# Side-chain swaps in a minibinder against a cupredoxin-like protein

The starting design is an 88-residue minibinder, modelled with four strands and their nearby loops lying against an EfeO-type cupredoxin-like domain-containing protein from Nitrospirales.

Target sequence: MTPICSYKTSFQMSQLFCFMAILVFPVPTEPILWASSPQIAIQAEPPFFSPNHLKIRLDTPLTWLNQTREAHSIVADDCQSRSQCSFDSGVIRPDHQFVLTRLAPGSYPYHCGLHPFMRGVLTVHTPPPPSSDI

Starting design: MALELFKRIGVKNIGEYKGSIWYGILEKNGEEFDLYFYKNKLFVESEEINMIEYFIKDGEIYLKYDYFSEEYEKIKSKEDMIKFIKSL

Predicted starting complex, target first:
Amino acid sequence: MTPICSYKTSFQMSQLFCFMAILVFPVPTEPILWASSPQIAIQAEPPFFSPNHLKIRLDTPLTWLNQTREAHSIVADDCQSRSQCSFDSGVIRPDHQFVLTRLAPGSYPYHCGLHPFMRGVLTVHTPPPPSSDI
Amino acid sequence: MALELFKRIGVKNIGEYKGSIWYGILEKNGEEFDLYFYKNKLFVESEEINMIEYFIKDGEIYLKYDYFSEEYEKIKSKEDMIKFIKSL
């Protein structure tokens, strides 16, 4: 058959490029950490919350541990409104922790109420759909 | 050094914590970025990005694109760092 490759050389790019243009995805991915008990360390140096941006699945318990020698707190930024405050830990003393167990899906910027320049973000996302194959 | 760097970048609301940590806010196109400087490290973060870290050692600058990355990229100069941050 004439399966012929008729690419003829009628026209030759002076350079074939076989470059793989590097596939441009620098972002390999953040590792998805559904660690069994995610934890945020409160630190005396940046990042003051480590990790500073954490993504968890709905209904995952989350702990902030104060690893500093000073009091801190975890206050959602929406708590400035008196009618809406997603979480407010109160004072967390050195070596103490705050555990948060339930939030609706969404993005929650938060800060230390004693040091408002210390900021972090918690993202809660929905669980995947029930896996019924097919 | 931190204050001069912050001013060159255009950081506002500059403050200092415990005599060693500088912080401030960079506003760009309606977005806010938090900057921190401590022990030759410059941190840049916002609601939408993970923390970016620049580390300055022996006159060289190293960049880590987010907190979970284990990769550092050497940056050619402080001026390039400043230009990149201003282009966010």

The binder's Ile21, Tyr36, Tyr38 and Phe43 gather around the target loop that carries Pro46 and Phe48, while its Tyr17 and Tyr23 meet target Phe117. Salt bridges join binder Lys18 to target Glu70 and binder Asp34 to target Arg119. From the binder's loops, Met51, Tyr67 and Phe68 reach the target between Pro47 and Pro51.

All structures and outcomes here come from computer prediction, and none has been measured in an experiment. Each mutant makes one swap in the best design so far and is judged against it.

## Ile21 to Tyr

Binder Ile21, on the second strand, rests against target Pro46 and Phe48. Tyrosine here is predicted to be strongly deleterious. The mutant cannot be placed reliably on the target, perhaps because the ring is too large for the space that isoleucine fills.

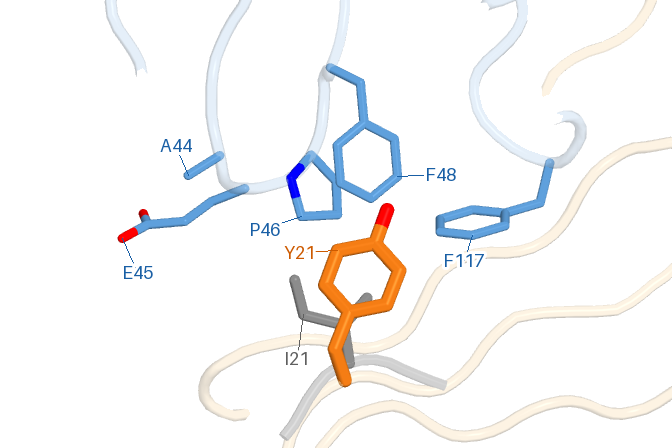
Ile21 to Tyr, overlaid on the earlier pose, with the old side chain in gray, the new one in orange and target residues, including Pro46, Phe48 and Phe117, in blue. Each close-up shows one of several predicted models, with close polar atoms joined by dashes; the text goes by what most predictions agree on, which may be fewer bonds.

## Tyr67 to Glu

In a binder loop, Tyr67 lies against target Pro47 and hydrogen-bonds to target Ser50. The glutamate mutant is predicted to bind better, and the swap is carried forward. Glu67 contacts target Pro51 and Asn52 and hydrogen-bonds to the backbone of the latter. A flexible carboxylate probably suits this exposed main chain better than a ring does.

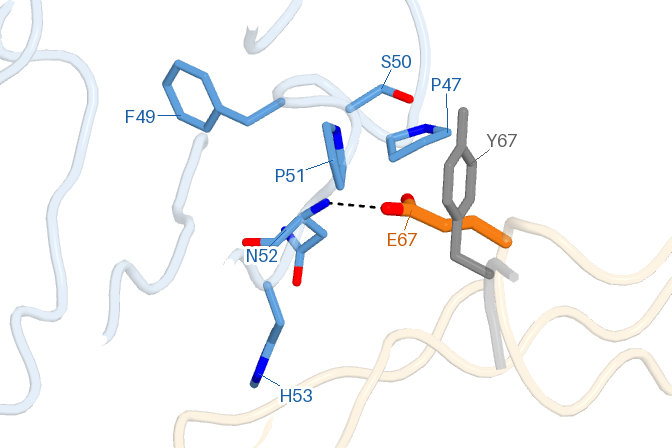
Tyr67 to Glu, with target Pro47, Ser50, Pro51 and Asn52.

## Met51 to Ile

The binder's loop residue Met51 touches target Pro47 and Asn52. The swap to isoleucine is computed to be unfavorable. Ile51 keeps both partners, but binder Ser46 loses its backbone hydrogen bond to target His53, and binder Glu67 no longer packs against target Asn52. Although other contacts form, the branched side chain may fit its neighbors less well than pliable methionine.

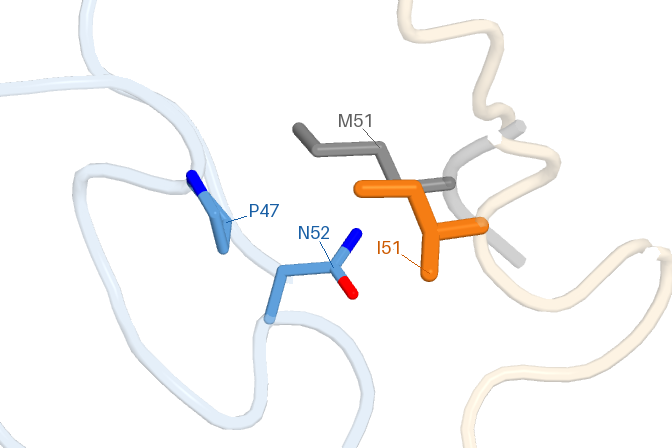
Met51 to Ile, beside target Pro47 and Asn52.

## Asn50 to Leu

Binder Asn50, in the same loop, only grazes target His53. With leucine, the design is predicted to bind worse. Leu50 finds no lasting partner, the binder shifts, and its Ser46 and Glu67 lose their hydrogen bonds to target His53 and Asn52. Asparagine may help shape the loop even where it makes little direct contact.

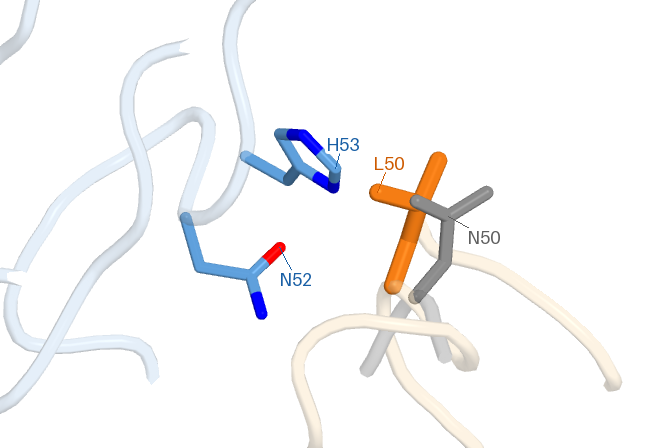
Asn50 to Leu, with target Asn52 and His53.

## Lys18 to Tyr

Lys18 sits in the loop after the binder's first strand and forms a salt bridge with target Glu70. Replacing it with tyrosine is computed to be highly unfavorable, and no dependable binding arrangement emerges. A neutral ring cannot preserve the charge pair, which may be what anchors this edge of the interface.

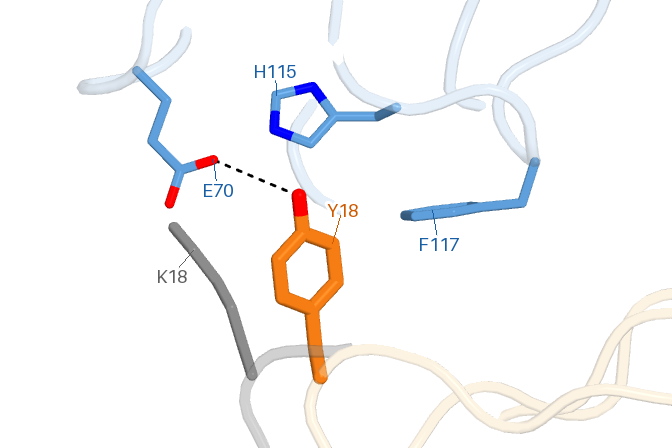
Lys18 to Tyr, with target Glu70, His115 and Phe117.

## Tyr23 to Arg

On the binder's second strand, Tyr23 meets the ring of target Phe117. The arginine mutant is predicted to bind far worse, and its position on the target is uncertain. A likely cause is the exchange of an aromatic partner for a charge beside a nonpolar surface.

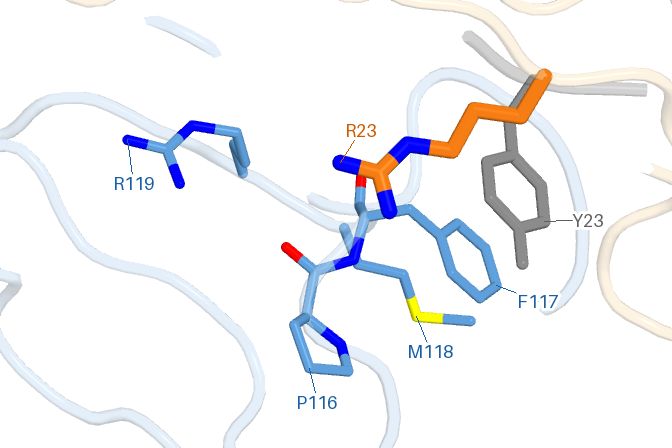
Tyr23 to Arg, overlaid on the earlier pose, with target Phe117, Met118 and Arg119.

## Glu67 to His

Binder Glu67 lies along target Pro51 and Asn52, with a hydrogen bond to the Asn52 backbone. Histidine in its place is predicted to be deleterious. His67 touches target Pro47 instead, as the original tyrosine does, and binder Met51 loses contact with target Asn52. Giving up the backbone bond plausibly accounts for the cost.

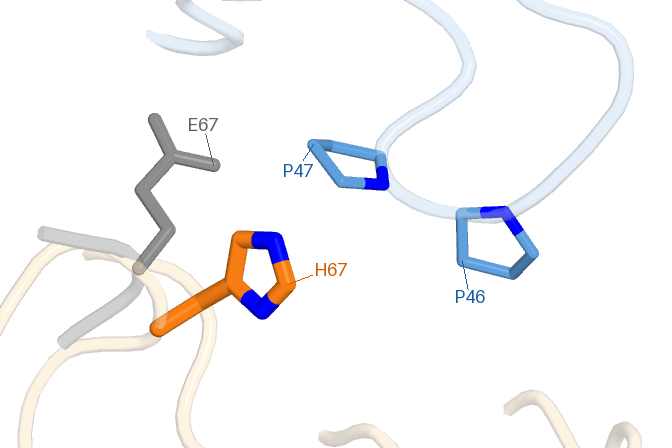
Glu67 to His, with the earlier binder overlaid on the new pose, near target Pro46 and Pro47.

## Asp34 to His

Asp34, on the binder's third strand, forms a salt bridge with target Arg119. The swap to histidine is predicted to be strongly beneficial, and this mutant becomes the best design so far. His34 stays against the arginine and hydrogen-bonds to it. A flat imidazole may offer the guanidinium group a better surface, though the contacts alone do not explain so large a gain after the loss of a salt bridge.

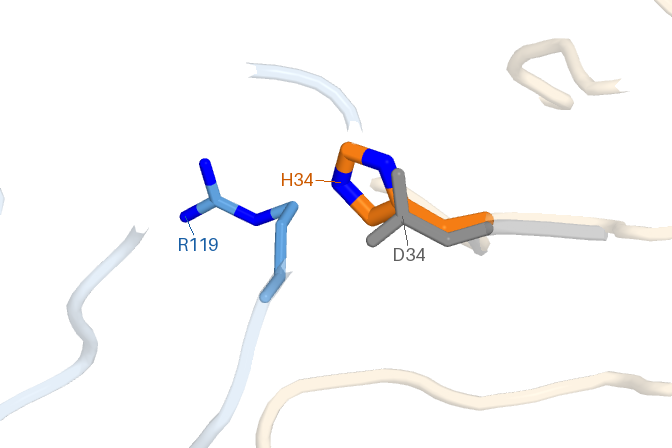
Asp34 to His, beside target Arg119.

## Tyr38 to Met

Further along that strand, binder Tyr38 covers the target's Glu45 and Pro46. Methionine is computed to be very unfavorable. Met38 reaches only the glutamate, and binder Ile21 also loses its hold on target Pro46. A new salt bridge from binder Lys39 to target Glu45 does not compensate, which suggests that enclosing the proline matters more.

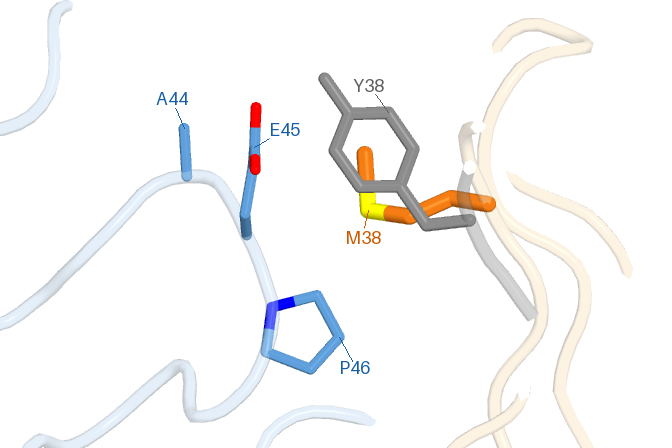
Tyr38 to Met, with target Ala44, Glu45 and Pro46.

## Phe68 to Leu

The binder's loop residue Phe68 leans on target Pro51. The leucine mutant is predicted to bind worse. Leu68 makes no consistent contact with the target. Aromatic faces often pair well with proline rings, and leucine probably lacks the reach and flat surface to do the same here.

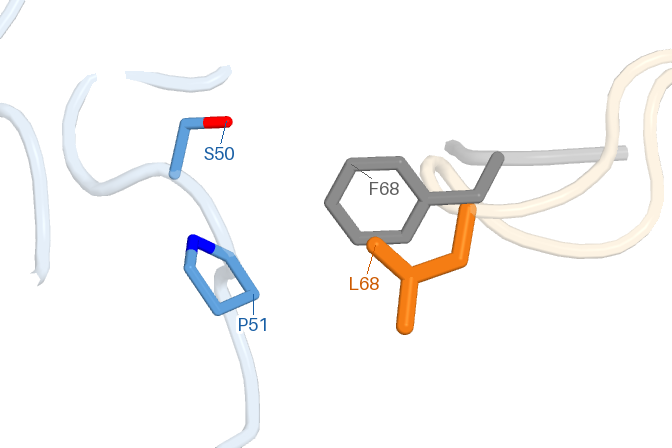
Phe68 to Leu, with target Ser50 and Pro51.

## Tyr17 to Asp

From the first strand, binder Tyr17 hydrogen-bonds to target Glu70 and spreads over target His115, Phe117 and Met118. Aspartate at this position is predicted to be deleterious. Of those contacts, Asp17 retains only Phe117. The short side chain appears to leave much of the patch uncovered, and its charge may sit poorly near target Glu70.

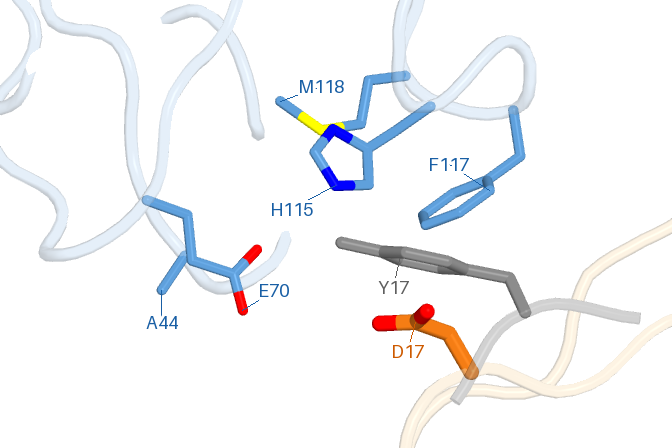
Tyr17 to Asp, with target Glu70, His115, Phe117 and Met118.

## Phe68 to Ile

Binder Phe68, the loop partner of target Pro51, is next exchanged for isoleucine. This swap is computed to be unfavorable. Like leucine, isoleucine fails to stay in touch with the target. Together the two mutants suggest that hydrophobic character alone cannot stand in for the ring.

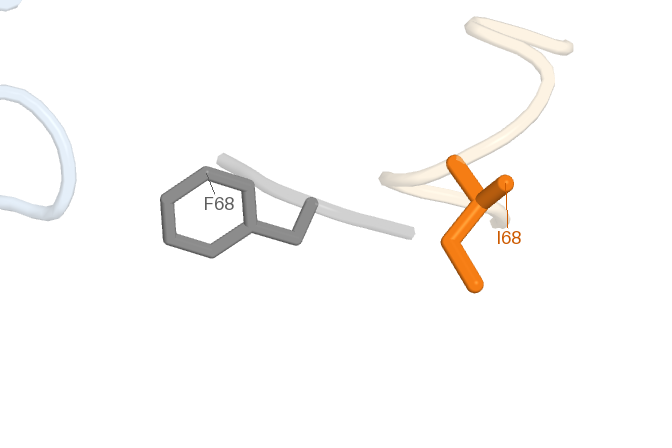
Phe68 to Ile, with the earlier binder overlaid on the new pose and no target residue near enough to be drawn.

## Glu67 to Phe

In the best design so far, binder Glu67 touches target Pro51 and Asn52 and hydrogen-bonds to target Ser50 and the Asn52 backbone. With phenylalanine, the design is predicted to bind worse. Phe67 settles on no target residue, and its side chain cannot replace those bonds. Tyrosine, histidine and phenylalanine all trail glutamate, which points to a preference for a flexible hydrogen-bond acceptor over a ring.

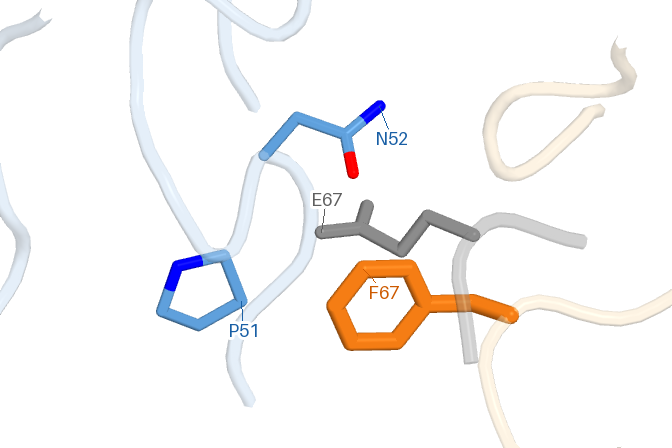
Glu67 to Phe, with the earlier binder overlaid on the new pose, near target Pro51 and Asn52.

## Asn50 to Lys

The binder's loop residue Asn50 now rests on target His53 and hydrogen-bonds to its backbone. Lysine is predicted to be strongly deleterious. Lys50 still touches the histidine but loses the bond. As with leucine, the likely lesson is that a compact amide suits this loop in a way the replacement does not.

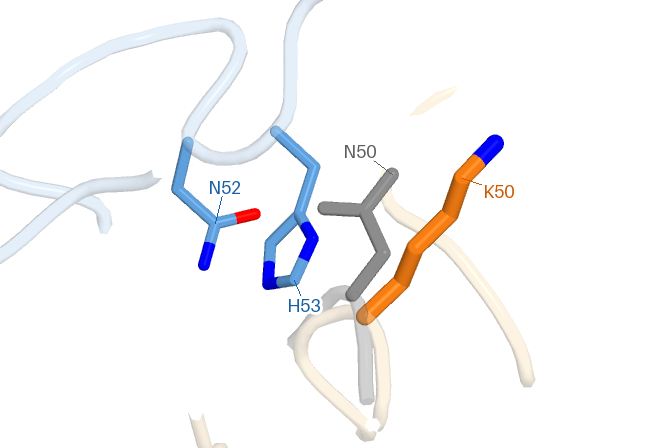
Asn50 to Lys, with target Asn52 and His53.

## Glu48 to Gln

Binder Glu48, in the same loop, makes only glancing contact with target His53. The swap to glutamine is predicted to be neutral and is not kept. Gln48 is just as peripheral, so the charge at this position seems to matter little.

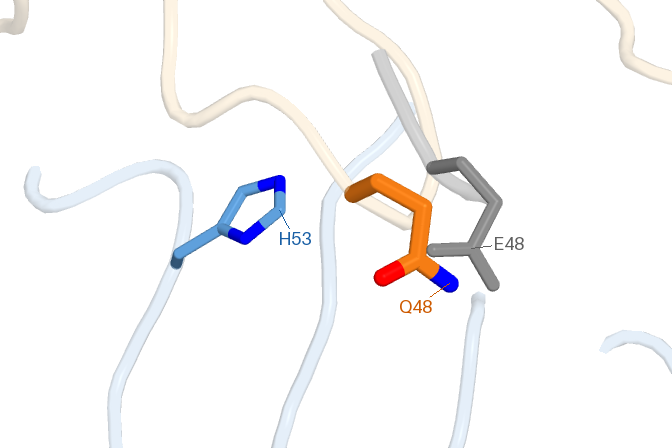
Glu48 to Gln, near target His53.

## Ile21 to Trp

Tryptophan replaces binder Ile21, the second-strand residue that nestles against target Pro46 and Phe48. The mutant is predicted to bind far worse, and it yields no trustworthy model of the complex. Taken with the tyrosine result, this suggests a tight space that cannot admit a large aromatic group.

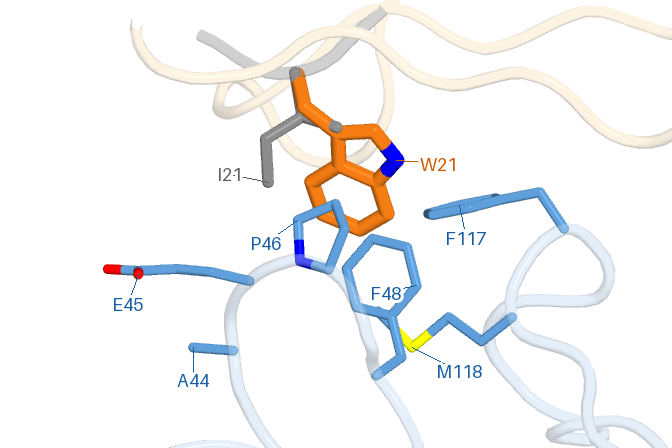
Ile21 to Trp, overlaid on the earlier pose, with target Pro46, Phe48, Phe117 and Met118.

## Glu45 to Phe

The binder's own Glu45, on the fourth strand, only brushes target Asn52, His53 and Arg119. Phenylalanine is computed to be favorable, and the swap is kept. Phe45 packs against all three residues. Elsewhere, binder Tyr36 gains a hydrogen bond to the backbone of target Arg119, and binder Tyr17 reaches target Phe48. The ring probably fills underused space, since amide, imidazole and guanidinium groups offer flat faces despite being polar.

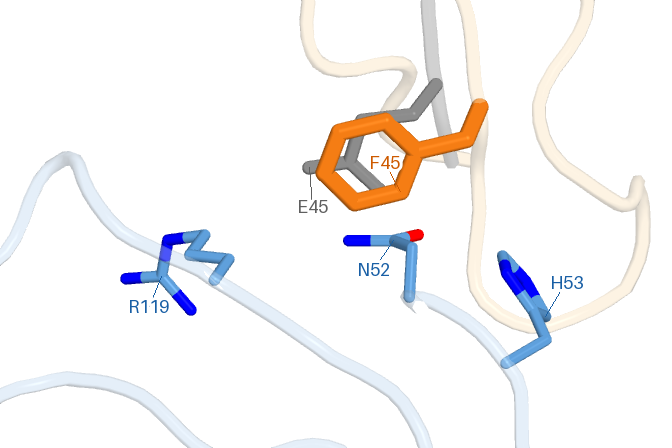
Binder Glu45 to Phe, with target Asn52, His53 and Arg119.

## Met51 to Asp

Binder Met51 extends from its loop to target Pro47 and Asn52. The change to aspartate is computed to be highly unfavorable. Asp51 hydrogen-bonds to the backbone of target Asn52 and His53 but leaves Pro47. Binder Glu67 loses its own bond to that backbone, and binder Phe45 and Asn50 no longer pack against target His53. The two carboxylates may compete for one site, and, as with isoleucine, replacing methionine seems to disturb the surrounding contacts.

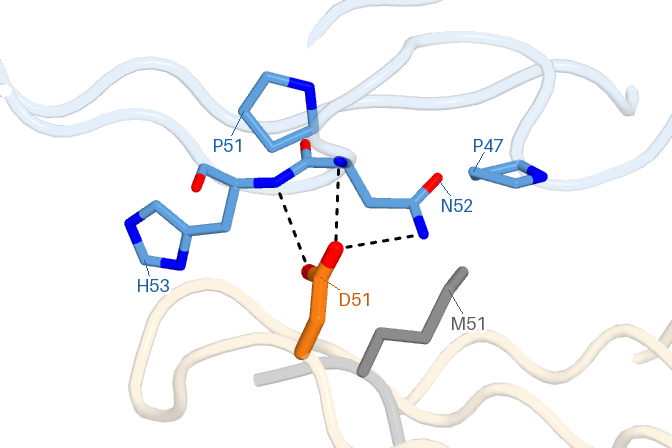
Met51 to Asp, with target Pro47, Pro51, Asn52 and His53.

## The final design

The best design overall combines three binder swaps: Tyr67 to Glu, Asp34 to His and Glu45 to Phe. It is predicted to bind far better than the start, and its interface is modelled with confidence.

Final design: MALELFKRIGVKNIGEYKGSIWYGILEKNGEEFHLYFYKNKLFVFSEEINMIEYFIKDGEIYLKYDEFSEEYEKIKSKEDMIKFIKSL

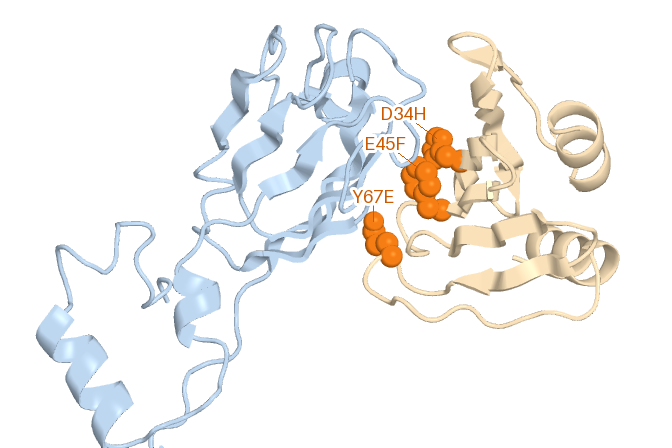
The whole final complex, with the target in pale blue, the binder in pale orange and the side chains that differ from the start as orange spheres.

## What this target wants from a binder

The predictions favor a closely fitted, largely aromatic surface over target Pro46, Phe48 and Phe117. On the binder, that means compact isoleucine at position 21 and tyrosines at 17, 23 and 38. Binder Tyr36 and Phe43 also line this surface, although no mutant tests them. Beside it, the favored residues are lysine at binder position 18, paired with target Glu70, and histidine at 34 and phenylalanine at 45, both against target Arg119.

Along the target's stretch from Pro47 to His53, the predictions favor a mix of packing and hydrogen bonds to the backbone. Binder Glu67 and Asn50 supply such bonds, flexible Met51 covers target Pro47, and the ring of binder Phe68 meets target Pro51. Binder position 48 accepts glutamate or glutamine about equally.

On the same computed evidence, a binder should above all avoid large rings at 21, tyrosine at 18, arginine at 23, methionine at 38, lysine at 50 and aspartate at 51. Smaller predicted penalties follow from rings at 67, branched aliphatic side chains at 50, 51 or 68, and aspartate at 17.